Target, a tail assembly chaperone: MTARAHNPRPGVVLEIIRERETQHAVWGEQNHPAGTGPDVMLLGTLSRFSNLRDVAKVHTDIKAHAGKVTFADILVEEVFEALAEEDPAKLRAELIQVAAVAAQWAEAIDRAEAAR

Starting design, an 80-residue minibinder: GSHHHNRLLTAEEVKETMGALERVIKSYQRAIAKSLALMEKNKENSEEYEKLKGRVKIGRAMIRISRRLYAQLEEILANL

Folding the sequences together gives this model.
Amino acid sequence: MTARAHNPRPGVVLEIIRERETQHAVWGEQNHPAGTGPDVMLLGTLSRFSNLRDVAKVHTDIKAHAGKVTFADILVEEVFEALAEEDPAKLRAELIQVAAVAAQWAEAIDRAEAAR
Amino acid sequence: GSHHHNRLLTAEEVKETMGALERVIKSYQRAIAKSLALMEKNKENSEEYEKLKGRVKIGRAMIRISRRLYAQLEEILANL
């Protein structure tokens, strides 16, 4: 009997766990300041994270209204929502959402590849 | 959430979003005005002058983007 339903690629979440294990093996536990907040400037420019979040959300909303939203639009918005957040508990929740969108997108790529 | 998929905007959401862009544009305008004043004070410091000039250029680009999005919202509102 063959394992014809078998997909040798592990699930995306398992791959993320393994990547975290690799990072820890190379770098150990890392503790850095967040560097986030609504008034923090992207790369020292005039572009504060709260403005970038607001512009990204508007762009995503317009594209969603037109039926044209992309994974890139969603990821960009989620990233700036996290970067504009200064409360640690809210920041943690935003970072989980960023990871979830990235995983969702990787899963979509896997489905597209499997369908070829 | 609702931002993870296609959905139609309501007229109230469009108006609120246009207001948010107006505030973003004013924020960049204030930051650009401040940067231009600092450029004037730093005419003899070419490194700082060029850094400020780059900041102004990026700020102006963000205003152009925000105005383009605003115009798209006006079009959406007109068709609701």

All structures and binding effects were computed rather than measured, and may be mistaken.

## Variant 1

Three binder substitutions, L to Y at position 9, S to H at position 27 and I to F at position 76, were predicted to diminish binding greatly. In the starting design, binder L9 lay against target D61 and H65, S27 hydrogen-bonded to target N51, and I76 touched target I62 and H65. Three larger rings may have crowded these sites, but the variant could not be placed reliably.

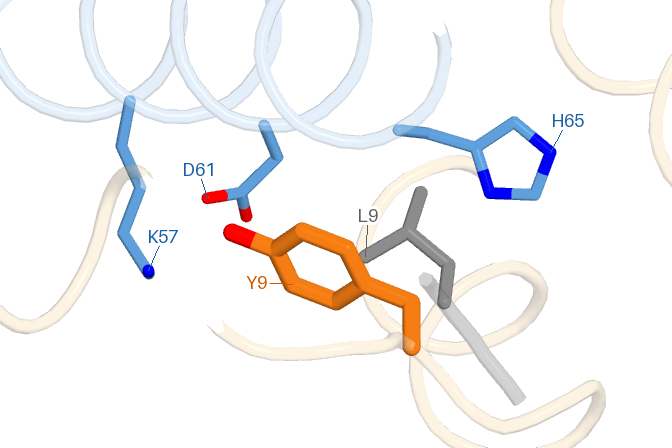
L to Y at position 9, overlaid on the earlier design's pose, with the old side chain gray, the new one orange and target K57, D61 and H65 blue. The close-ups each come from a single predicted structure, whose polar contacts are dashed; the text goes by what most predictions agree on, which may be fewer bonds.

## Variant 2

Combining T to F at position 17, Q to L at position 72 and I to N at position 76 was expected to reduce affinity sharply. Binder T17 had touched target V58, while Q72 and I76 both met target I62. No dependable complex emerged. Added bulk at 17 and lost hydrophobic surface at 76 were both plausible causes.

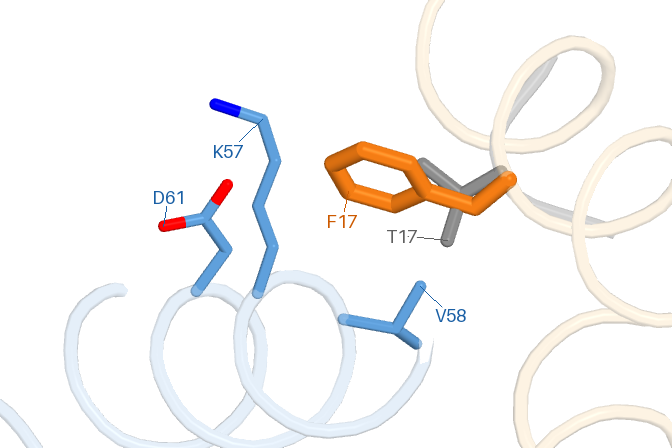
T to F at position 17, with target K57, V58 and D61.

## Variant 3

On its own, L to V at position 69 was predicted to diminish binding severely. From the binder's second helix, L69 had reached target V58, H59 and I62. The variant's placement was uncertain, but valine, shorter and less suited to a helix, probably could not fill this largely nonpolar patch.

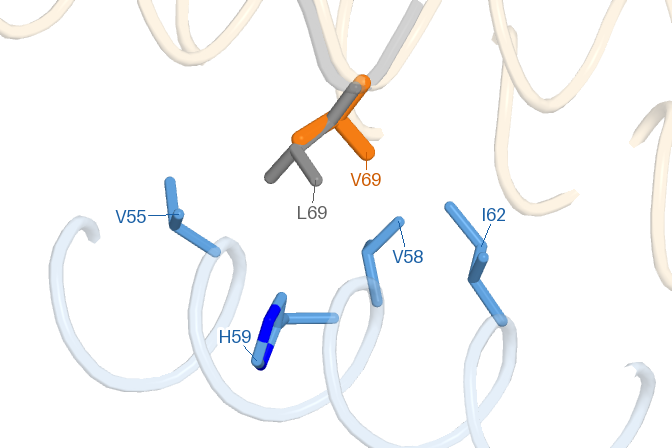
L to V at position 69, with target V55, V58, H59 and I62.

## Variant 4

Pairing L to Y at position 9 with L to V at position 69 was expected to reduce affinity greatly, and the starting design remained the running best. No reliable arrangement showed what became of either leucine's contacts. Because the valine alone had been so damaging, the pair revealed little about tyrosine beside target D61 and H65.

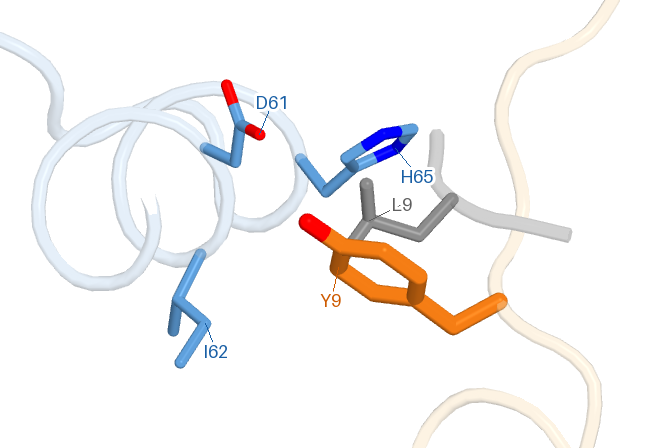
L to Y at position 9, with target D61, I62 and H65.

## Variant 5

The substitution T to A at position 17 was predicted to boost binding greatly. Alanine, in the binder's first helix, kept the contact with target V58. Elsewhere, binder V24 gained contact with target V55, Y28 reached target L46, and N6 added a hydrogen bond to the backbone of target G67. A small, helix-favoring residue may have let the binder settle closer while removing a hydroxyl from beside a nonpolar side chain. This variant became the running best.

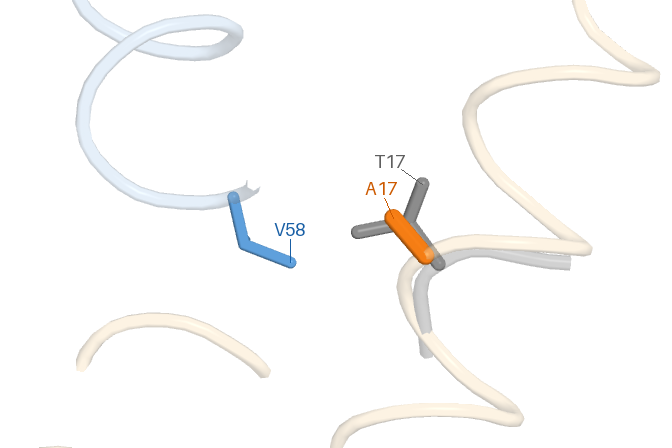
T to A at position 17, with target V58.

## Variant 6

Together, N to R at position 6 and Q to I at position 72 were expected to reduce affinity. The binder's loop residue N6 had hydrogen-bonded to the backbone of target G67, K68 and V69, whereas arginine only grazed that region. Binder I72 still met target I62, but I76 no longer did, and binder S2 lost its hydrogen bond to target E78. Losing the short amide's bonds seemed the likelier cause, although neither substitution was tested alone.

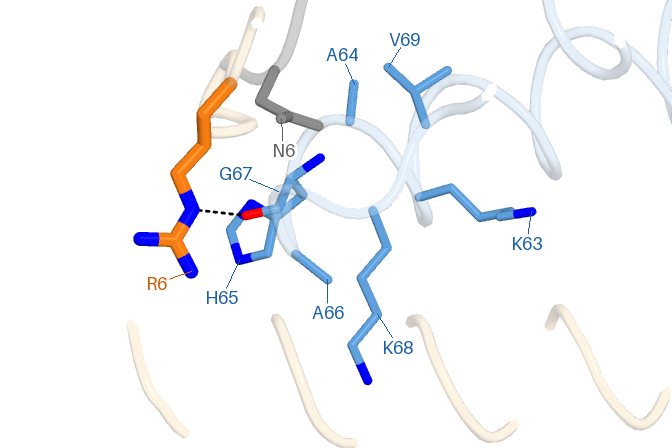
N to R at position 6, with target residues K63 through V69.

## Variant 7

Changing Y to G at position 28 left predicted binding about the same, and the tyrosine was retained. It had touched target L46, S47 and N51 and hydrogen-bonded to S47, whereas glycine made no lasting contact. Binder S2, A31 and R55 also lost interactions, but new contacts from I58 to target L46 and from M62 to target L52 may have compensated.

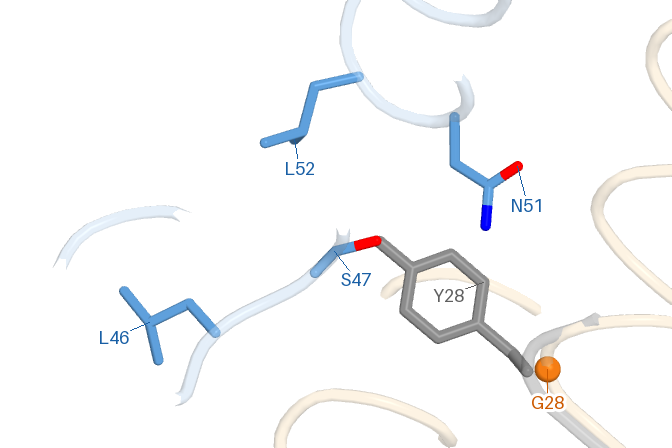
Y to G at position 28, with target L46, S47, N51 and L52.

## Variant 8

The substitutions H to V at position 4 and A to Y at position 17 were predicted to diminish binding. Valine gave up the hydrogen bond from binder H4 to target Q104. Tyrosine reached target K57, V58 and D61 and hydrogen-bonded to D61, yet binder S2 and N6 lost bonds to target E78, G67 and K68. Either substitution could have unsettled the binder's N-terminal loop, outweighing the local gains.

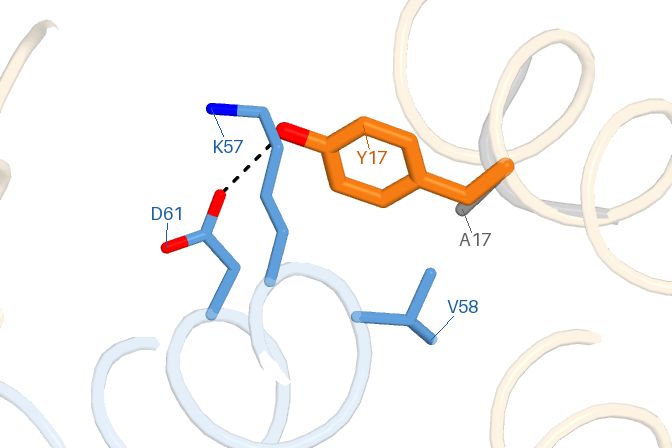
A to Y at position 17, with target K57, V58 and D61.

## Variant 9

A variant carrying L to Y at position 9, Y to N at position 28 and L to Y at position 73 was expected to reduce affinity steeply. It yielded no trustworthy bound structure. Binder L9 had rested on target D61 and H65, and L73 on target V58 and I62. Since position 28 had tolerated glycine, suspicion fell more on the two bulky, partly polar replacements for leucine.

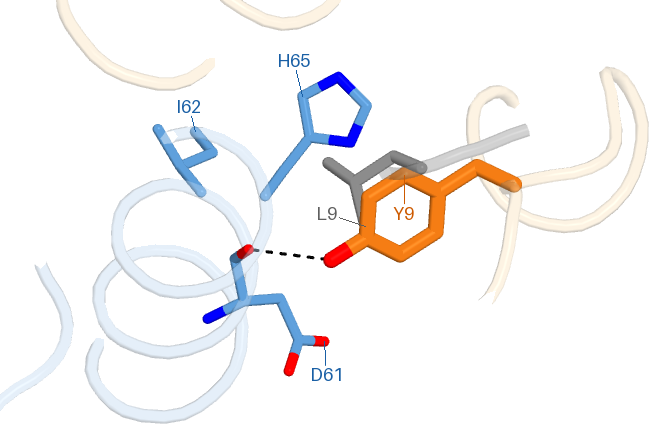
L to Y at position 9, with target D61, I62 and H65.

## Variant 10

A single substitution, V to I at position 24, was predicted to diminish binding. Both side chains touched target N51 and V55, but binder S27 lost its hydrogen bond to target N51, while binder M62 gained contact with target L52. The extra carbon may have nudged the first helix enough to disturb the neighboring polar interaction.

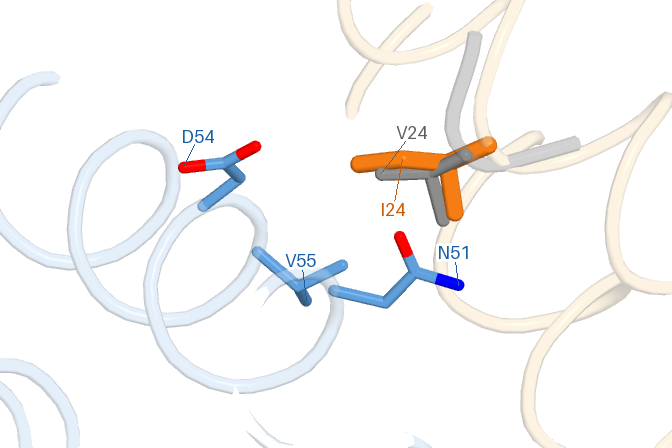
V to I at position 24, with target N51, D54 and V55.

## Variant 11

With L to F at position 69, expected affinity was essentially unchanged, and leucine stayed in the running best. Phenylalanine kept target H59 and I62 and exchanged V58 for V55, while binder I76 lost touch with target I62. Set beside the valine result, this suggested that the site needed hydrophobic reach more than one exact shape.

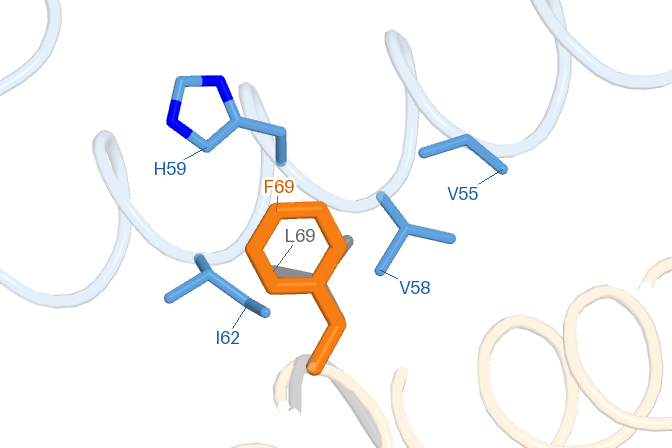
L to F at position 69, with target V55, V58, H59 and I62.

## Variant 12

Introducing A to I at position 31, L to M at position 69 and Q to D at position 72 was expected to reduce affinity. Binder I31 still touched target L46, and M69 kept leucine's partners and added target V55. However, D72 only brushed target I62, and binder Y28 and I76 lost contact with target L46 and I62, respectively. A short, charged side chain may have suited the nonpolar I62 poorly, though its effect was not isolated.

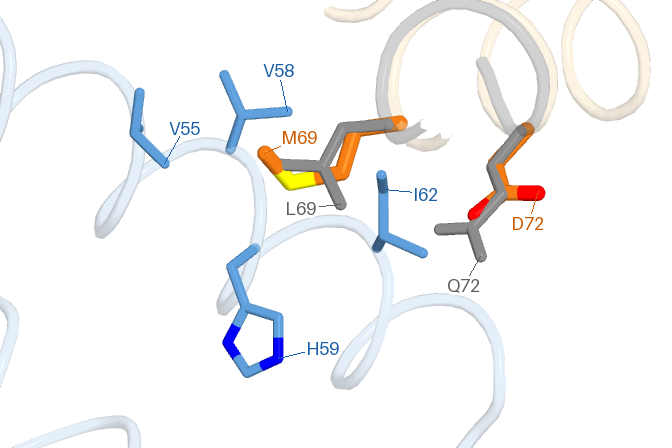
L to M at position 69 and Q to D at position 72, with target V55, V58, H59 and I62.

## Variant 13

Jointly, L to E at position 21 and R to K at position 55 were predicted to diminish binding greatly. Binder L21 had covered target V58, while R55 touched target L46 and hydrogen-bonded to the backbone of target G44. The new contacts could not be modelled with confidence. Burying a carboxylate against valine would be costly, making glutamate the more probable cause.

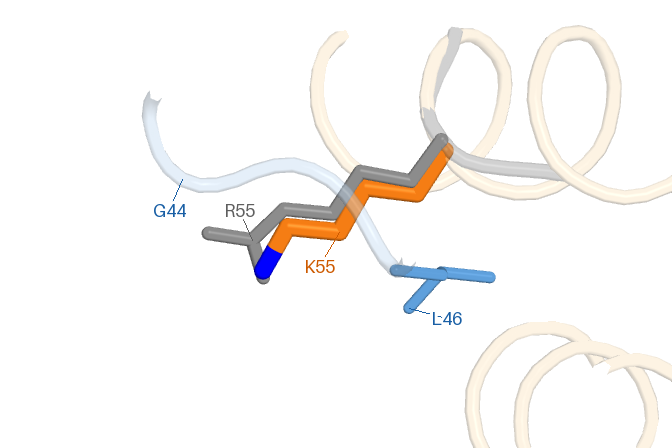
R to K at position 55, overlaid on the earlier design's pose, with target G44 and L46.

## Variant 14

The pair L to K at position 8 and S to D at position 27 was expected to enhance affinity. Lysine stayed against target H65 and added a hydrogen bond to its backbone. Aspartate preserved the hydrogen bond to target N51 and formed a salt bridge with the positively charged target R48. Each added a polar interaction without sacrificing the old contact, so either could have contributed. Both joined A17 in the running best.

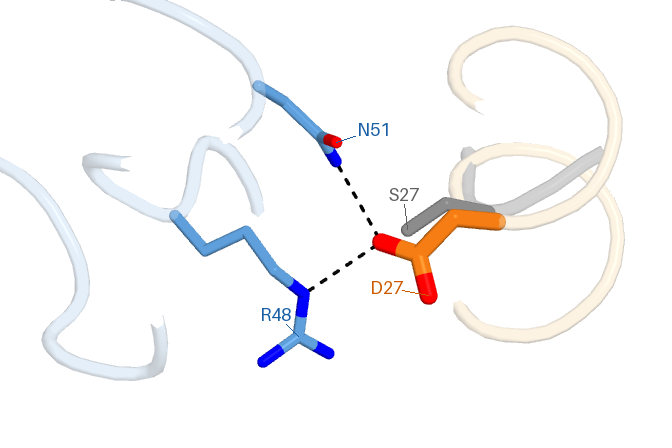
S to D at position 27, with target R48 and N51.

## Variant 15

In the second helix, G to S at position 54, R to N at position 55 and I to T at position 58 were predicted to boost binding. Binder N55 kept arginine's interactions with target G44 and L46 and also touched target T45, previously contacted by binder I58. Neither S54 nor T58 engaged the target consistently, so the contacts did not clearly explain the gain. Replacing glycine may have steadied the helix. All three substitutions were carried forward.

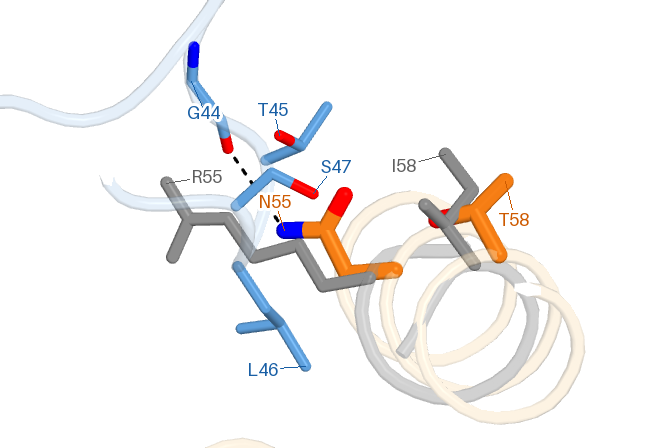
R to N at position 55 and I to T at position 58, with target G44, T45, L46 and S47.

## Variant 16

The substitution A to G at position 31 made little difference to predicted binding and was not adopted. Without alanine's methyl group, the contact with target L46 became marginal, and binder H4 also lost contact with target V101. Both interactions apparently contributed little.

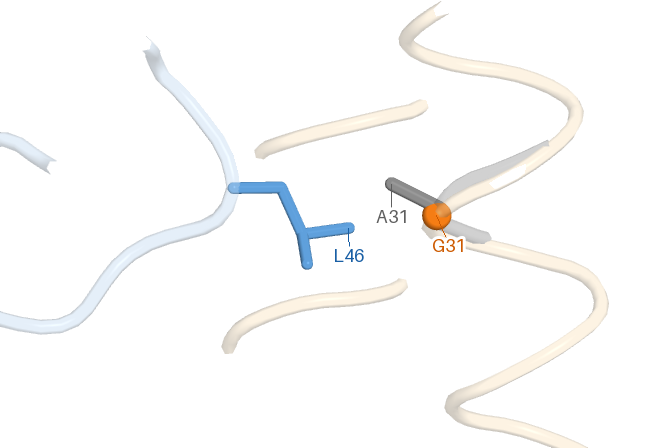
A to G at position 31, with target L46.

## Final design and target preferences

The best design overall was variant 15: GSHHHNRKLTAEEVKEAMGALERVIKDYQRAIAKSLALMEKNKENSEEYEKLKSNVKTGRAMIRISRRLYAQLEEILANL

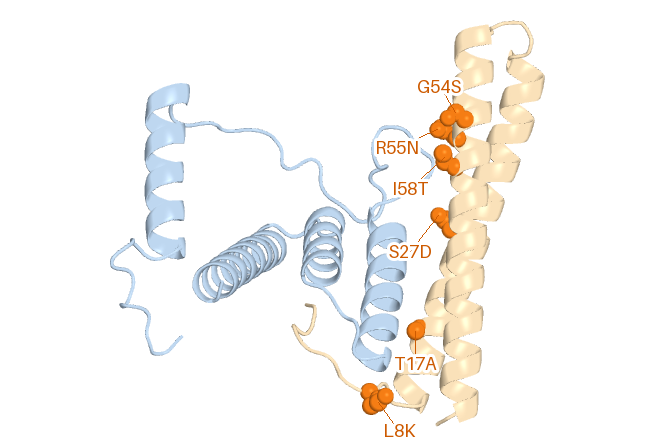
The final complex, with the target pale blue, the binder pale orange and side chains that differ from the start as orange spheres.

Together, its new residues K8, A17, D27, S54, N55 and T58 were predicted to boost binding greatly over the starting design.

The predictions favored nonpolar coverage of the target helix bearing V55, V58, I62 and H65, supplied by binder L9, A17, L21, V24, L69, L73 and I76. Size mattered: alanine was preferred at 17, valine at 24, and leucine or phenylalanine at 69. Around this core, the favored design used polar side chains, with binder H4 bonding to target Q104, N6, K8 and N55 to the target backbone, and D27 to target R48 and N51. Binder positions 28 and 31 each tolerated losing their side chain.

The predictions disfavored shortening position 69 to valine and enlarging position 24 to isoleucine. On the weaker evidence of combined substitutions, they also argued against aromatic residues at 9, 17, 73 and 76, acidic residues at 21 and 72, and replacements that removed the loop's hydrogen bonds at 4 and 6.